Scientist: The target is the Microcin J25-processing protein McjB C-terminal domain-containing protein from Dyadobacter, possibly just one domain of it. The site spans strands, loops and part of a helix, and the binder is an antibody Fv, numbered sequentially along each chain.

The target sequence is MSKIGKLIRRWRNLSGPEKWIFLRATWCLLWIKAGLVLLPFPTFRKWYHRLSSPSRLQEPDPGLTQRTVWAVDTAANLLPLELLCLPRALATKYLLRNFPALTLEIGIEINPAKQFEAHAWVEQNGNIIIGRWPETVSYKRLWVWE

The starting design is VH: QVQLQESGPGLVKPSETLSLTCTVSGFSISDNYLHWVRQAPGKGLEWLGVIDYRGKTNYNTPFTSRLTISVDTSKNQFSLKLSSVTAADTAVYYCARLEVQSGFHWGQGTLVTVSS VL: EIVLTQSPDFQSVTPKEKVTITCRASQSVGDGLHWYQQKPDQSPKLLIKHATTLESGIPSRFSGSGSGTDFTLTINSLEAEDAATYYCQQTFSYIPTFGQGTKLEIK

In silico complex, binder last:
């Protein structure tokens, strides 16, 4: 099956809410990636903070959380852009900004026998919702993206 | 070796405040989510609340008005205060650590009896 | 609130047999479900994290499977020391919750 035919079939199989959250995730990843590439980091961080501020806190919805994470990862895998852990974490935190107890964490590999590596992920009440890693890596929290 | 140890009075009178301390070793309290859970004799597990590494708390709905969780980073301790206790608050109280990408790792537990 | 319902509540099992315990969530919890073992007068001990990942130091006879709403803990060759109460727990939602427990006894 052609690449385009597979994409059309996947799109038709999505429900209306899944299509909507997927489109929002795609747009979110695009403006985040553009901001990270085109703006000075302090400027991007300032605007991201303003845009990601909650408008009205809501009780967490596990179903919506799961669909949002799915949409972010799926869109990031399909887009012809390098969308690694930080853009995905930023998009997820933005899309779920009205849920309390979400934190975007930046961490590092702390084992001195291993290569230095940084990672970004989102936690809900201490539980990783996006950006989990294999057991062969030992990231520890360094600071929270505010 | 990572360890959590609950301490506090084993007997508390009704209407008073139950106060417990969890002393942790083998990790920094400022890097972790720290939880309190209780288990009434012969019953299941009931989550009470959490304090995160930034000092922010989240409490289970029935306890919002009575429960306070706090942290003392200089002593590597965190604590629980439950006000206006009744016999229904008799339970084994556990502190627990939530490490990144894991589940709960539990302390030994301490029985608190609420009785005249 | 996400309710976790375990089945069975109690099971008496012959050593060396395979034991299966289920946990059903009232809403999807993704893979944010964990399994604990609690022996009498002891604190709970983490067995399986994130539905399928065996905690370090736990015997390989324990395994977990499932995602979403239906989860299973399997003990492939029950040993006498496995007599305990088993709990599932979800941490996916804002307020973590536990299943009611499954007590295993040795015949």
């Amino acid at each position: 099956m052609s690449k385009i035919g597979k994409l059309i079939r996947r799109w038709r199989n999505l429900s209306g809410p899944e299509k909507w959250i997927f489109l929002r995730a795609t747009w979110c990843l695009l403006w985040i990636k553009a901001g990270l590439v085109l703006l000075p980091f302090p400027t991007f961080r300032k605007w991201y903070h303003r845009l990601s501020s909650p408008s009205r806190l809501q009780e967490p919805d596990p179903g919506l959380t799961q669909r949002t994470v799915w949409a972010v990862d799926t869109a990031a895998n399909l887009l012809p852009l390098e969308l690694l852990c930080l853009p995905r974490a930023l998009a997820t935190k933005y899309l779920l900004r009205n849920f309390p107890a979400l934190t975007l964490e930046i961490g590092i590999e702390i084992n001195p026998a291993k290569q230095f590596e940084a990672h970004a992920w989102v936690e809900q009440n201490g539980n990783i919702i996006i950006g989990r890693w294999p057991e062969t890596v030992s990231y520890k929290r360094l600071w929270v993206w505010e | 070796q990572v360890q959590l140890q609950e301490s506090g009075p084993g007997l508390v009178k009704p209407s008073e405040t139950l106060s417990l301390t969890c002393t942790v070793s083998g990790f920094s309290i400022s890097d972790n989510y720290l939880h309190w859970v209780r288990q009434a004799p012969g019953k299941g597990l009931e989550w009470l609340g959490v304090i995160d590494y930034r000092g922010k708390t989240n409490y289970n709905t029935p306890f919002t008005s009575r429960l306070t969780i706090s942290v003392d980073t200089s002593k590597n301790q965190f604590s629980l205060k439950l006000s206006s206790v009744t016999a229904a608050d008799t339970a084994v109280y556990y502190c627990a650590r939530l490490e990144v990408q894991s589940g709960f790792h539990w302390g030994q537990g301490t029985l608190v009896t609420v009785s005249s | 609130e996400i309710v976790l319902t375990q089945s069975p509540d109690f099971q008496s099992v012959t050593p060396k047999e395979k034991v299966t315990i289920t946990c059903r969530a009232s809403q999807s919890v993704g893979d944010g479900l964990h399994w604990y073992q609690q022996k009498p007068d002891q604190s709970p001990k983490l067995l399986i994290k994130h539905a399928t990942t065996l905690e370090s130091g736990i015997p390989s006879r324990f395994s977990g499977s499932g995602s979403g709403t239906d989860f299973t803990l399997t003990i492939n060759s029950l040993e006498a020391e496995d007599a305990a109460t088993y709990y599932c727990q979800q941490t996916f939602s804002y307020i973590p919750t536990f299943g009611q427990g499954t007590k295993l006894e040795i015949k």

Colleague: Every structure and binding effect we discuss is a computed prediction, not a measurement. Each step modifies the incumbent, the best design so far.

Scientist: What comes of heavy-chain N32W with light-chain S28Q and Y94H?

Colleague: Heavy-chain Asn32 grazes target Arg141, and light-chain Ser28 hydrogen-bonds to target Gln66. Light-chain Tyr94 rests against target Pro60, Pro100 and Ala101, its backbone bonding to Asn125. The variant is predicted to bind more weakly. No reliable pose emerges, so contacts cannot explain why.

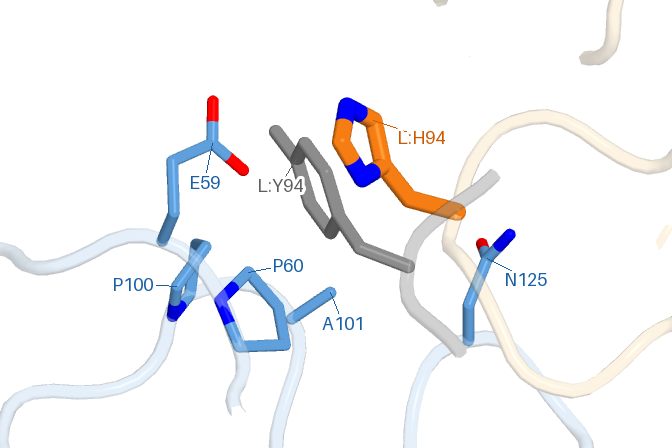
Light-chain Y94H is shown near target Pro60, Pro100 and Asn125, with the old side chain gray, the new orange and the target's residues blue. Throughout, dashed lines are the polar contacts of just the one model drawn; the text counts only contacts that most of the models share.

Scientist: And light-chain D31Q, K49R and T91S?

Colleague: Light-chain Asp31 and Lys49 form salt bridges with target Arg132 and Glu135 respectively, while light-chain Thr91 hydrogen-bonds to target Asn127. This design is predicted to bind far more weakly. Disturbed charge pairing may contribute, but there is no dependable pose to check.

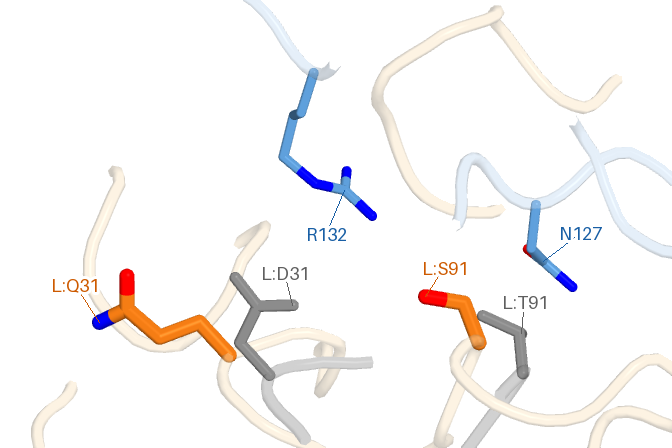
Light-chain T91S and D31Q appear with target Asn127 and Arg132.

Scientist: What about light-chain F92V and Y94S?

Colleague: Light-chain Phe92 lies against target Pro62, Thr65 and Gln66, and light-chain Tyr94 against the proline-rich patch described earlier. Predicted to bind far more tightly, this becomes the incumbent. The valine keeps the Pro62 contact and its backbone bonds to target Asn125, which the serine only brushes. Less bulk may let the loop settle better, though neither substitution is isolated.

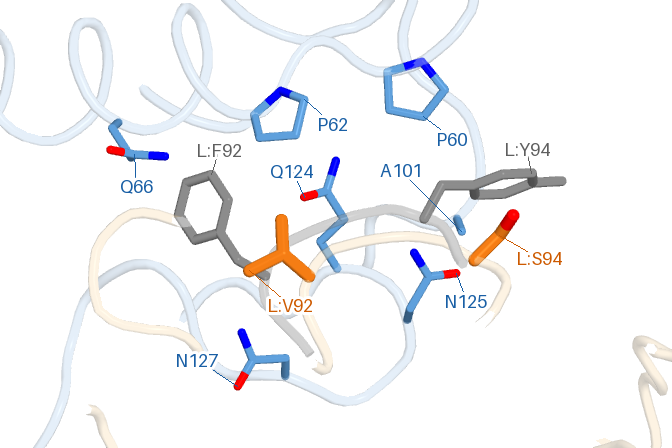
Light-chain F92V and Y94S appear with target Pro60, Pro62 and Asn125.

Scientist: How do heavy-chain N32Y and light-chain G32Y fare?

Colleague: The asparagine grazes target Arg141, and the glycine has no lasting contact. The variant is predicted to bind more tightly, so both carry forward. Light-chain Tyr32 leans on target Asn127, plausibly filling empty space, while heavy-chain Tyr32 makes no steady contact. Heavy-chain Asp31 and Tyr33 also gain hydrogen bonds, to the target's Arg141 backbone and Glu123 respectively.

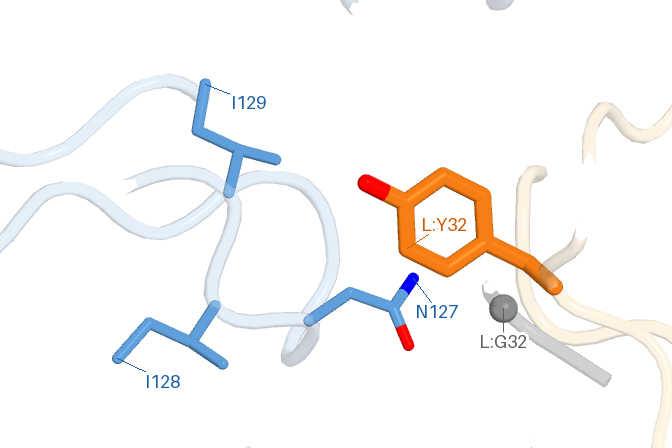
Light-chain G32Y is drawn beside target Asn127, Ile128 and Ile129.

Scientist: And heavy-chain V100N with light-chain G30N?

Colleague: Heavy-chain Val100, in CDR-H3, nestles among target Glu123, Gly126, Ile128 and Trp133, pairing backbones with Ile128. The glycine skims target Pro62. The result is predicted to bind far more weakly. Heavy-chain Asn100 hydrogen-bonds to target Glu123 and Arg141, and light-chain Asn30 to the target's Pro62 backbone. These bonds may not repay the lost Trp133 packing and the cost of stripping water from an amide.

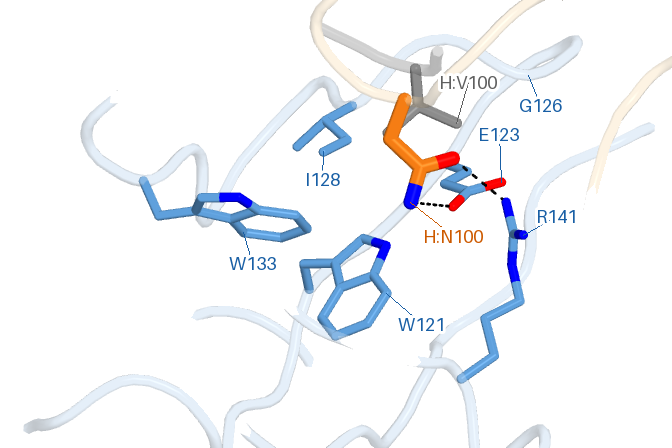
Heavy-chain V100N sits among target Glu123, Ile128, Trp133 and Arg141.

Scientist: What follows from light-chain T91R, V92F and P96S?

Colleague: In this loop, CDR-L3, the threonine bonds to target Asn127, the valine's backbone bonds to target Asn125, and the proline has no steady contact. The design is predicted to bind more tightly and becomes the incumbent. Light-chain Arg91 keeps only the backbone bond to Asn127, and the serine stays unengaged. The restored light-chain Phe92 covers target Pro60, Asp61 and Pro62 while retaining the Asn125 bond. Aromatic rings stack well on prolines, which may contribute.

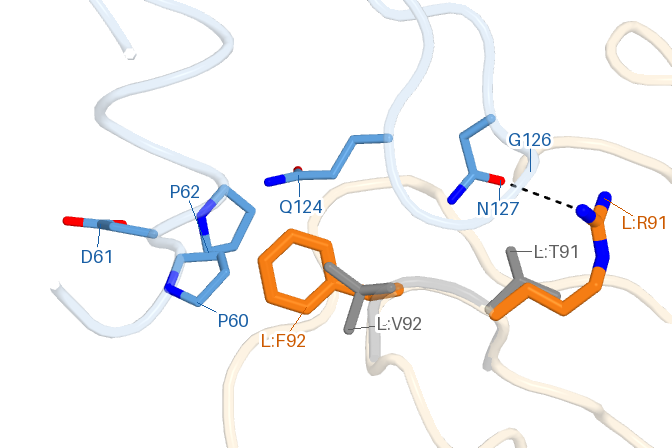
Light-chain V92F and T91R appear with target Pro60, Asp61, Pro62 and Asn127.

Scientist: What about heavy-chain R54Q and V100S with light-chain R91N?

Colleague: Heavy-chain Arg54 lies on target Val144 and forms a salt bridge with Glu146. The valine contacts target Glu123, Ile128 and Trp133, and light-chain Arg91 bonds to target Asn127. This is predicted to bind far more weakly. Although the asparagine adds a bond to Asn127, the glutamine loses the salt bridge and the serine packs only against Ile128. Either loss could matter.

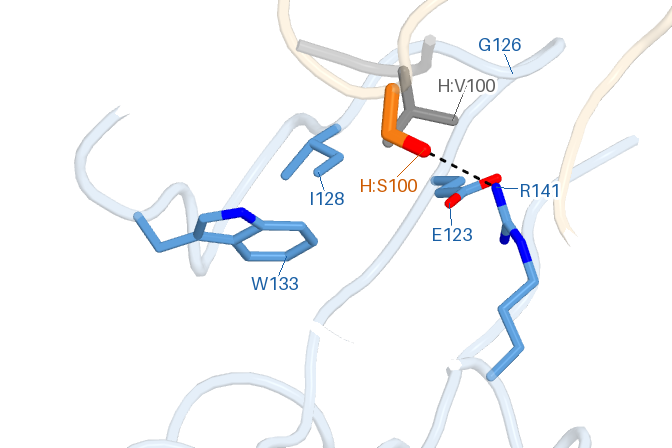
Heavy-chain V100S is shown with target Glu123, Ile128 and Trp133.

Scientist: And light-chain Y32R and F92Y?

Colleague: The old rings contact target Asn127 and the Pro60 to Pro62 stretch respectively. The variant is predicted to bind more weakly. Light-chain Tyr92 bonds to the target's Pro60 backbone but leaves Asp61. Light-chain Arg32 still touches target Asn127 but approaches Arg132, suggesting repulsion between positive charges.

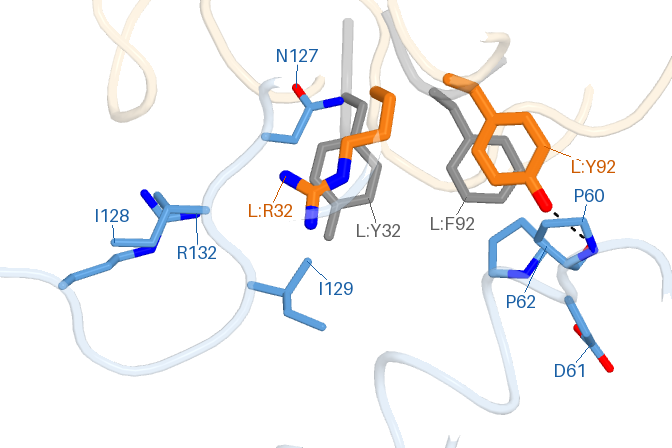
Light-chain F92Y and Y32R appear with target Pro60, Pro62, Asn127 and Arg132.

Scientist: How about heavy-chain Y33Q, R54N and L98Q?

Colleague: The tyrosine bonds to target Glu123 and, like the leucine, covers target Gly126; the arginine pairs with target Glu146. With all replaced, the antibody is predicted to bind far more weakly. No trustworthy pose results, so lost packing and charge pairing remain guesses.

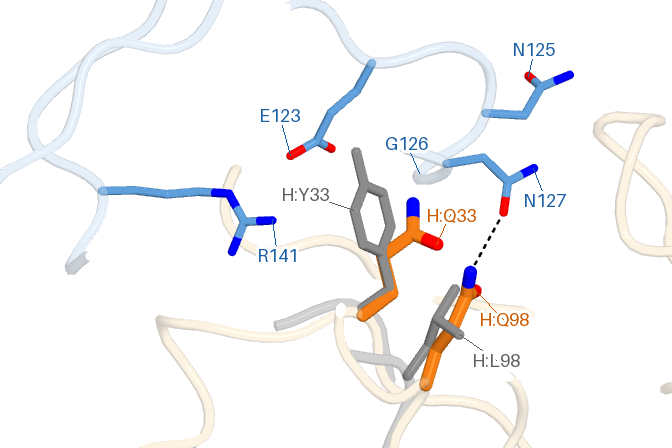
Heavy-chain Y33Q and L98Q are drawn with target Glu123 and Gly126.

Scientist: And heavy-chain R54N with light-chain H50I?

Colleague: The arginine engages target Val144 and Glu146, and the histidine rests on target Arg132. This pair is predicted to bind far more weakly. Isoleucine preserves the Arg132 contact, whereas asparagine hardly reaches Val144 and loses the salt bridge, making it the likelier cause.

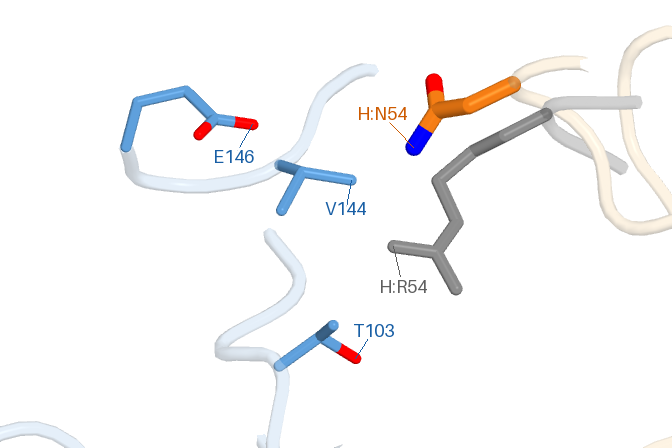
Heavy-chain R54N appears beside target Thr103, Val144 and Glu146.

Scientist: What do heavy-chain Y33F and light-chain F92T do?

Colleague: The tyrosine bonds to target Glu123, and the phenylalanine spans target Pro60 to Pro62. The design is predicted to bind far more weakly. Heavy-chain Phe33 contacts target Asn125 and Gly126 but has no hydroxyl for Glu123. Light-chain Thr92 retains only target Pro62, losing the Asn125 backbone bond. Both changes may hurt.

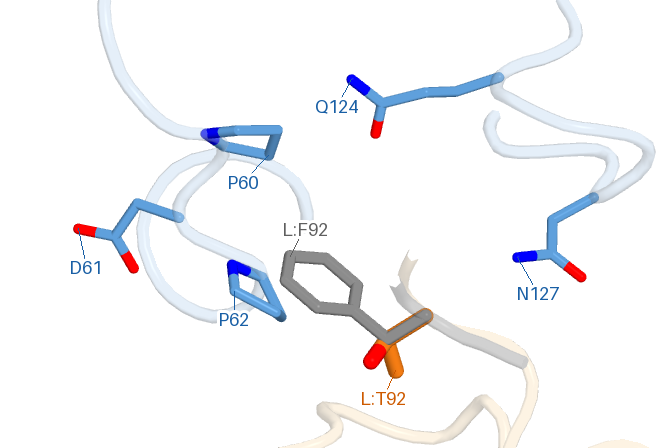
Light-chain F92T is shown against target Pro60, Asp61 and Pro62.

Scientist: And heavy-chain Q101N with light-chain V29L and Y32D?

Colleague: The glutamine contacts target Ile128, Arg132 and Trp133, bonding to the Trp133 backbone. The valine grazes target Pro62, and the tyrosine covers target Asn127. This variant is predicted to bind far more weakly. The leucine changes little, but the asparagine loses Arg132 and the aspartate scarcely meets Asn127. Shorter side chains may loosen the fit, since heavy-chain Tyr33 also loses target Glu123.

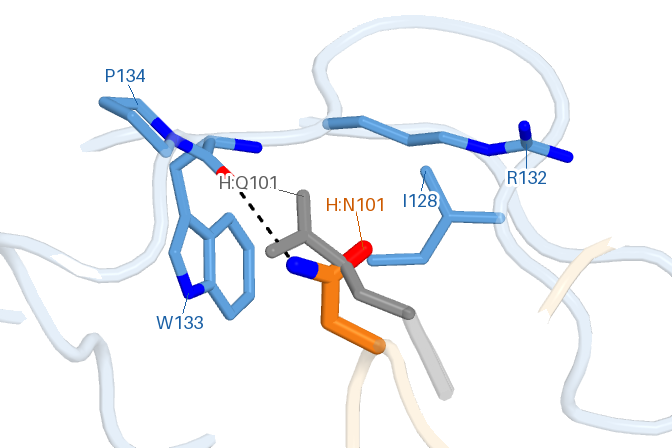
Heavy-chain Q101N appears with target Ile128, Arg132 and Trp133.

Scientist: What about light-chain S56M and S93R?

Colleague: These serines only brush target Glu135 and Asn125 respectively. Predicted binding is about the same, so the incumbent stays. The methionine remains marginal, while the arginine pairs with target Glu59 and bonds to the Pro60 backbone. Competition from water may offset those gains.

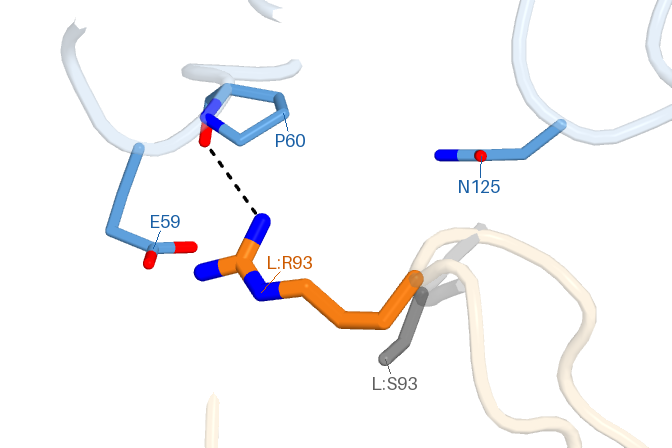
Light-chain S93R is drawn with target Glu59, Pro60 and Asn125.

Scientist: And light-chain Y32P with S94A?

Colleague: The tyrosine rests on target Asn127, and the serine skims target Asn125. The design is predicted to bind about as tightly, and neither substitution is kept. Proline and alanine reproduce those contacts, suggesting that neither the aromatic ring nor the serine hydroxyl is essential.

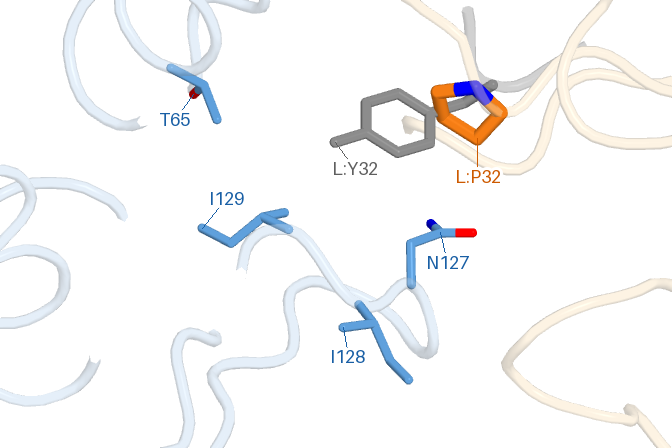
Light-chain Y32P appears near target Asn127, Ile128 and Ile129.

Scientist: How do heavy-chain R54A and light-chain R91N fare?

Colleague: The heavy-chain arginine engages target Val144 and Glu146, while the light-chain arginine's backbone bonds to target Asn127. Without them, the antibody is predicted to bind far more weakly. The pose is too uncertain to interpret, though the result echoes the other replacements of heavy-chain Arg54.

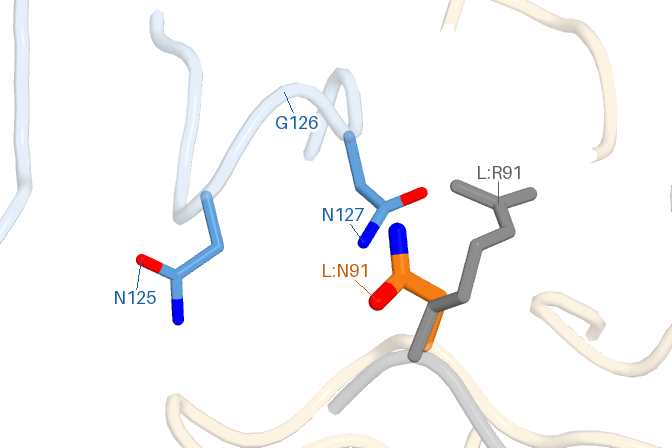
Light-chain R91N is shown with target Asn125, Gly126 and Asn127.

Scientist: Which design is best overall?

Colleague: The incumbent from step six, carrying heavy-chain N32Y and light-chain G32Y, T91R, Y94S and P96S. It is predicted to bind far more tightly than the start, with moderate confidence in the interface.

Its sequence is VH: QVQLQESGPGLVKPSETLSLTCTVSGFSISDYYLHWVRQAPGKGLEWLGVIDYRGKTNYNTPFTSRLTISVDTSKNQFSLKLSSVTAADTAVYYCARLEVQSGFHWGQGTLVTVSS VL: EIVLTQSPDFQSVTPKEKVTITCRASQSVGDYLHWYQQKPDQSPKLLIKHATTLESGIPSRFSGSGSGTDFTLTINSLEAEDAATYYCQQRFSSISTFGQGTKLEIK

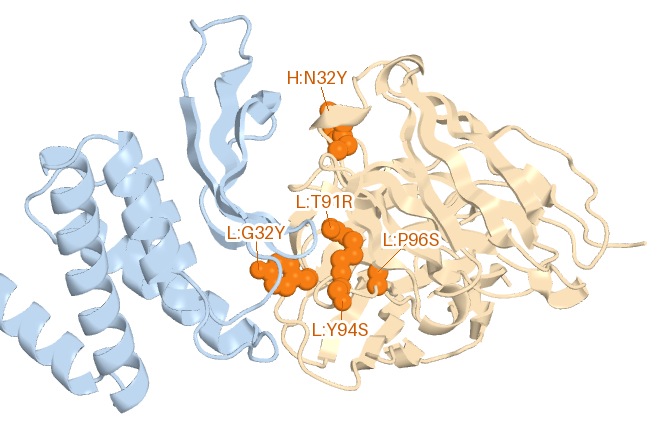
The whole complex shows the target in pale blue and the binder in pale orange, with side chains that differ from the start as orange spheres.

Scientist: So what does this target want from a binder?

Colleague: Substitutions come in groups here, so individual preferences are inferred. The predictions favor heavy-chain Tyr33 offering a hydroxyl to target Glu123, and a long, positive heavy-chain Arg54 reaching target Glu146. Around target Ile128 and Trp133, they favor nonpolar heavy-chain Val100 and the long amide of heavy-chain Gln101.

On the light chain, they favor uncharged packing at 32 against target Asn127, and a small residue at 94. Alongside that, phenylalanine at 92 suits the target's prolines, with valine workable, and the backbones of 91 and 92 bond to target Asn127 and Asn125. They disfavor shortening heavy-chain Arg54, making heavy-chain 100 polar, charging light-chain 32, and trading close packing for extra hydrogen bonds.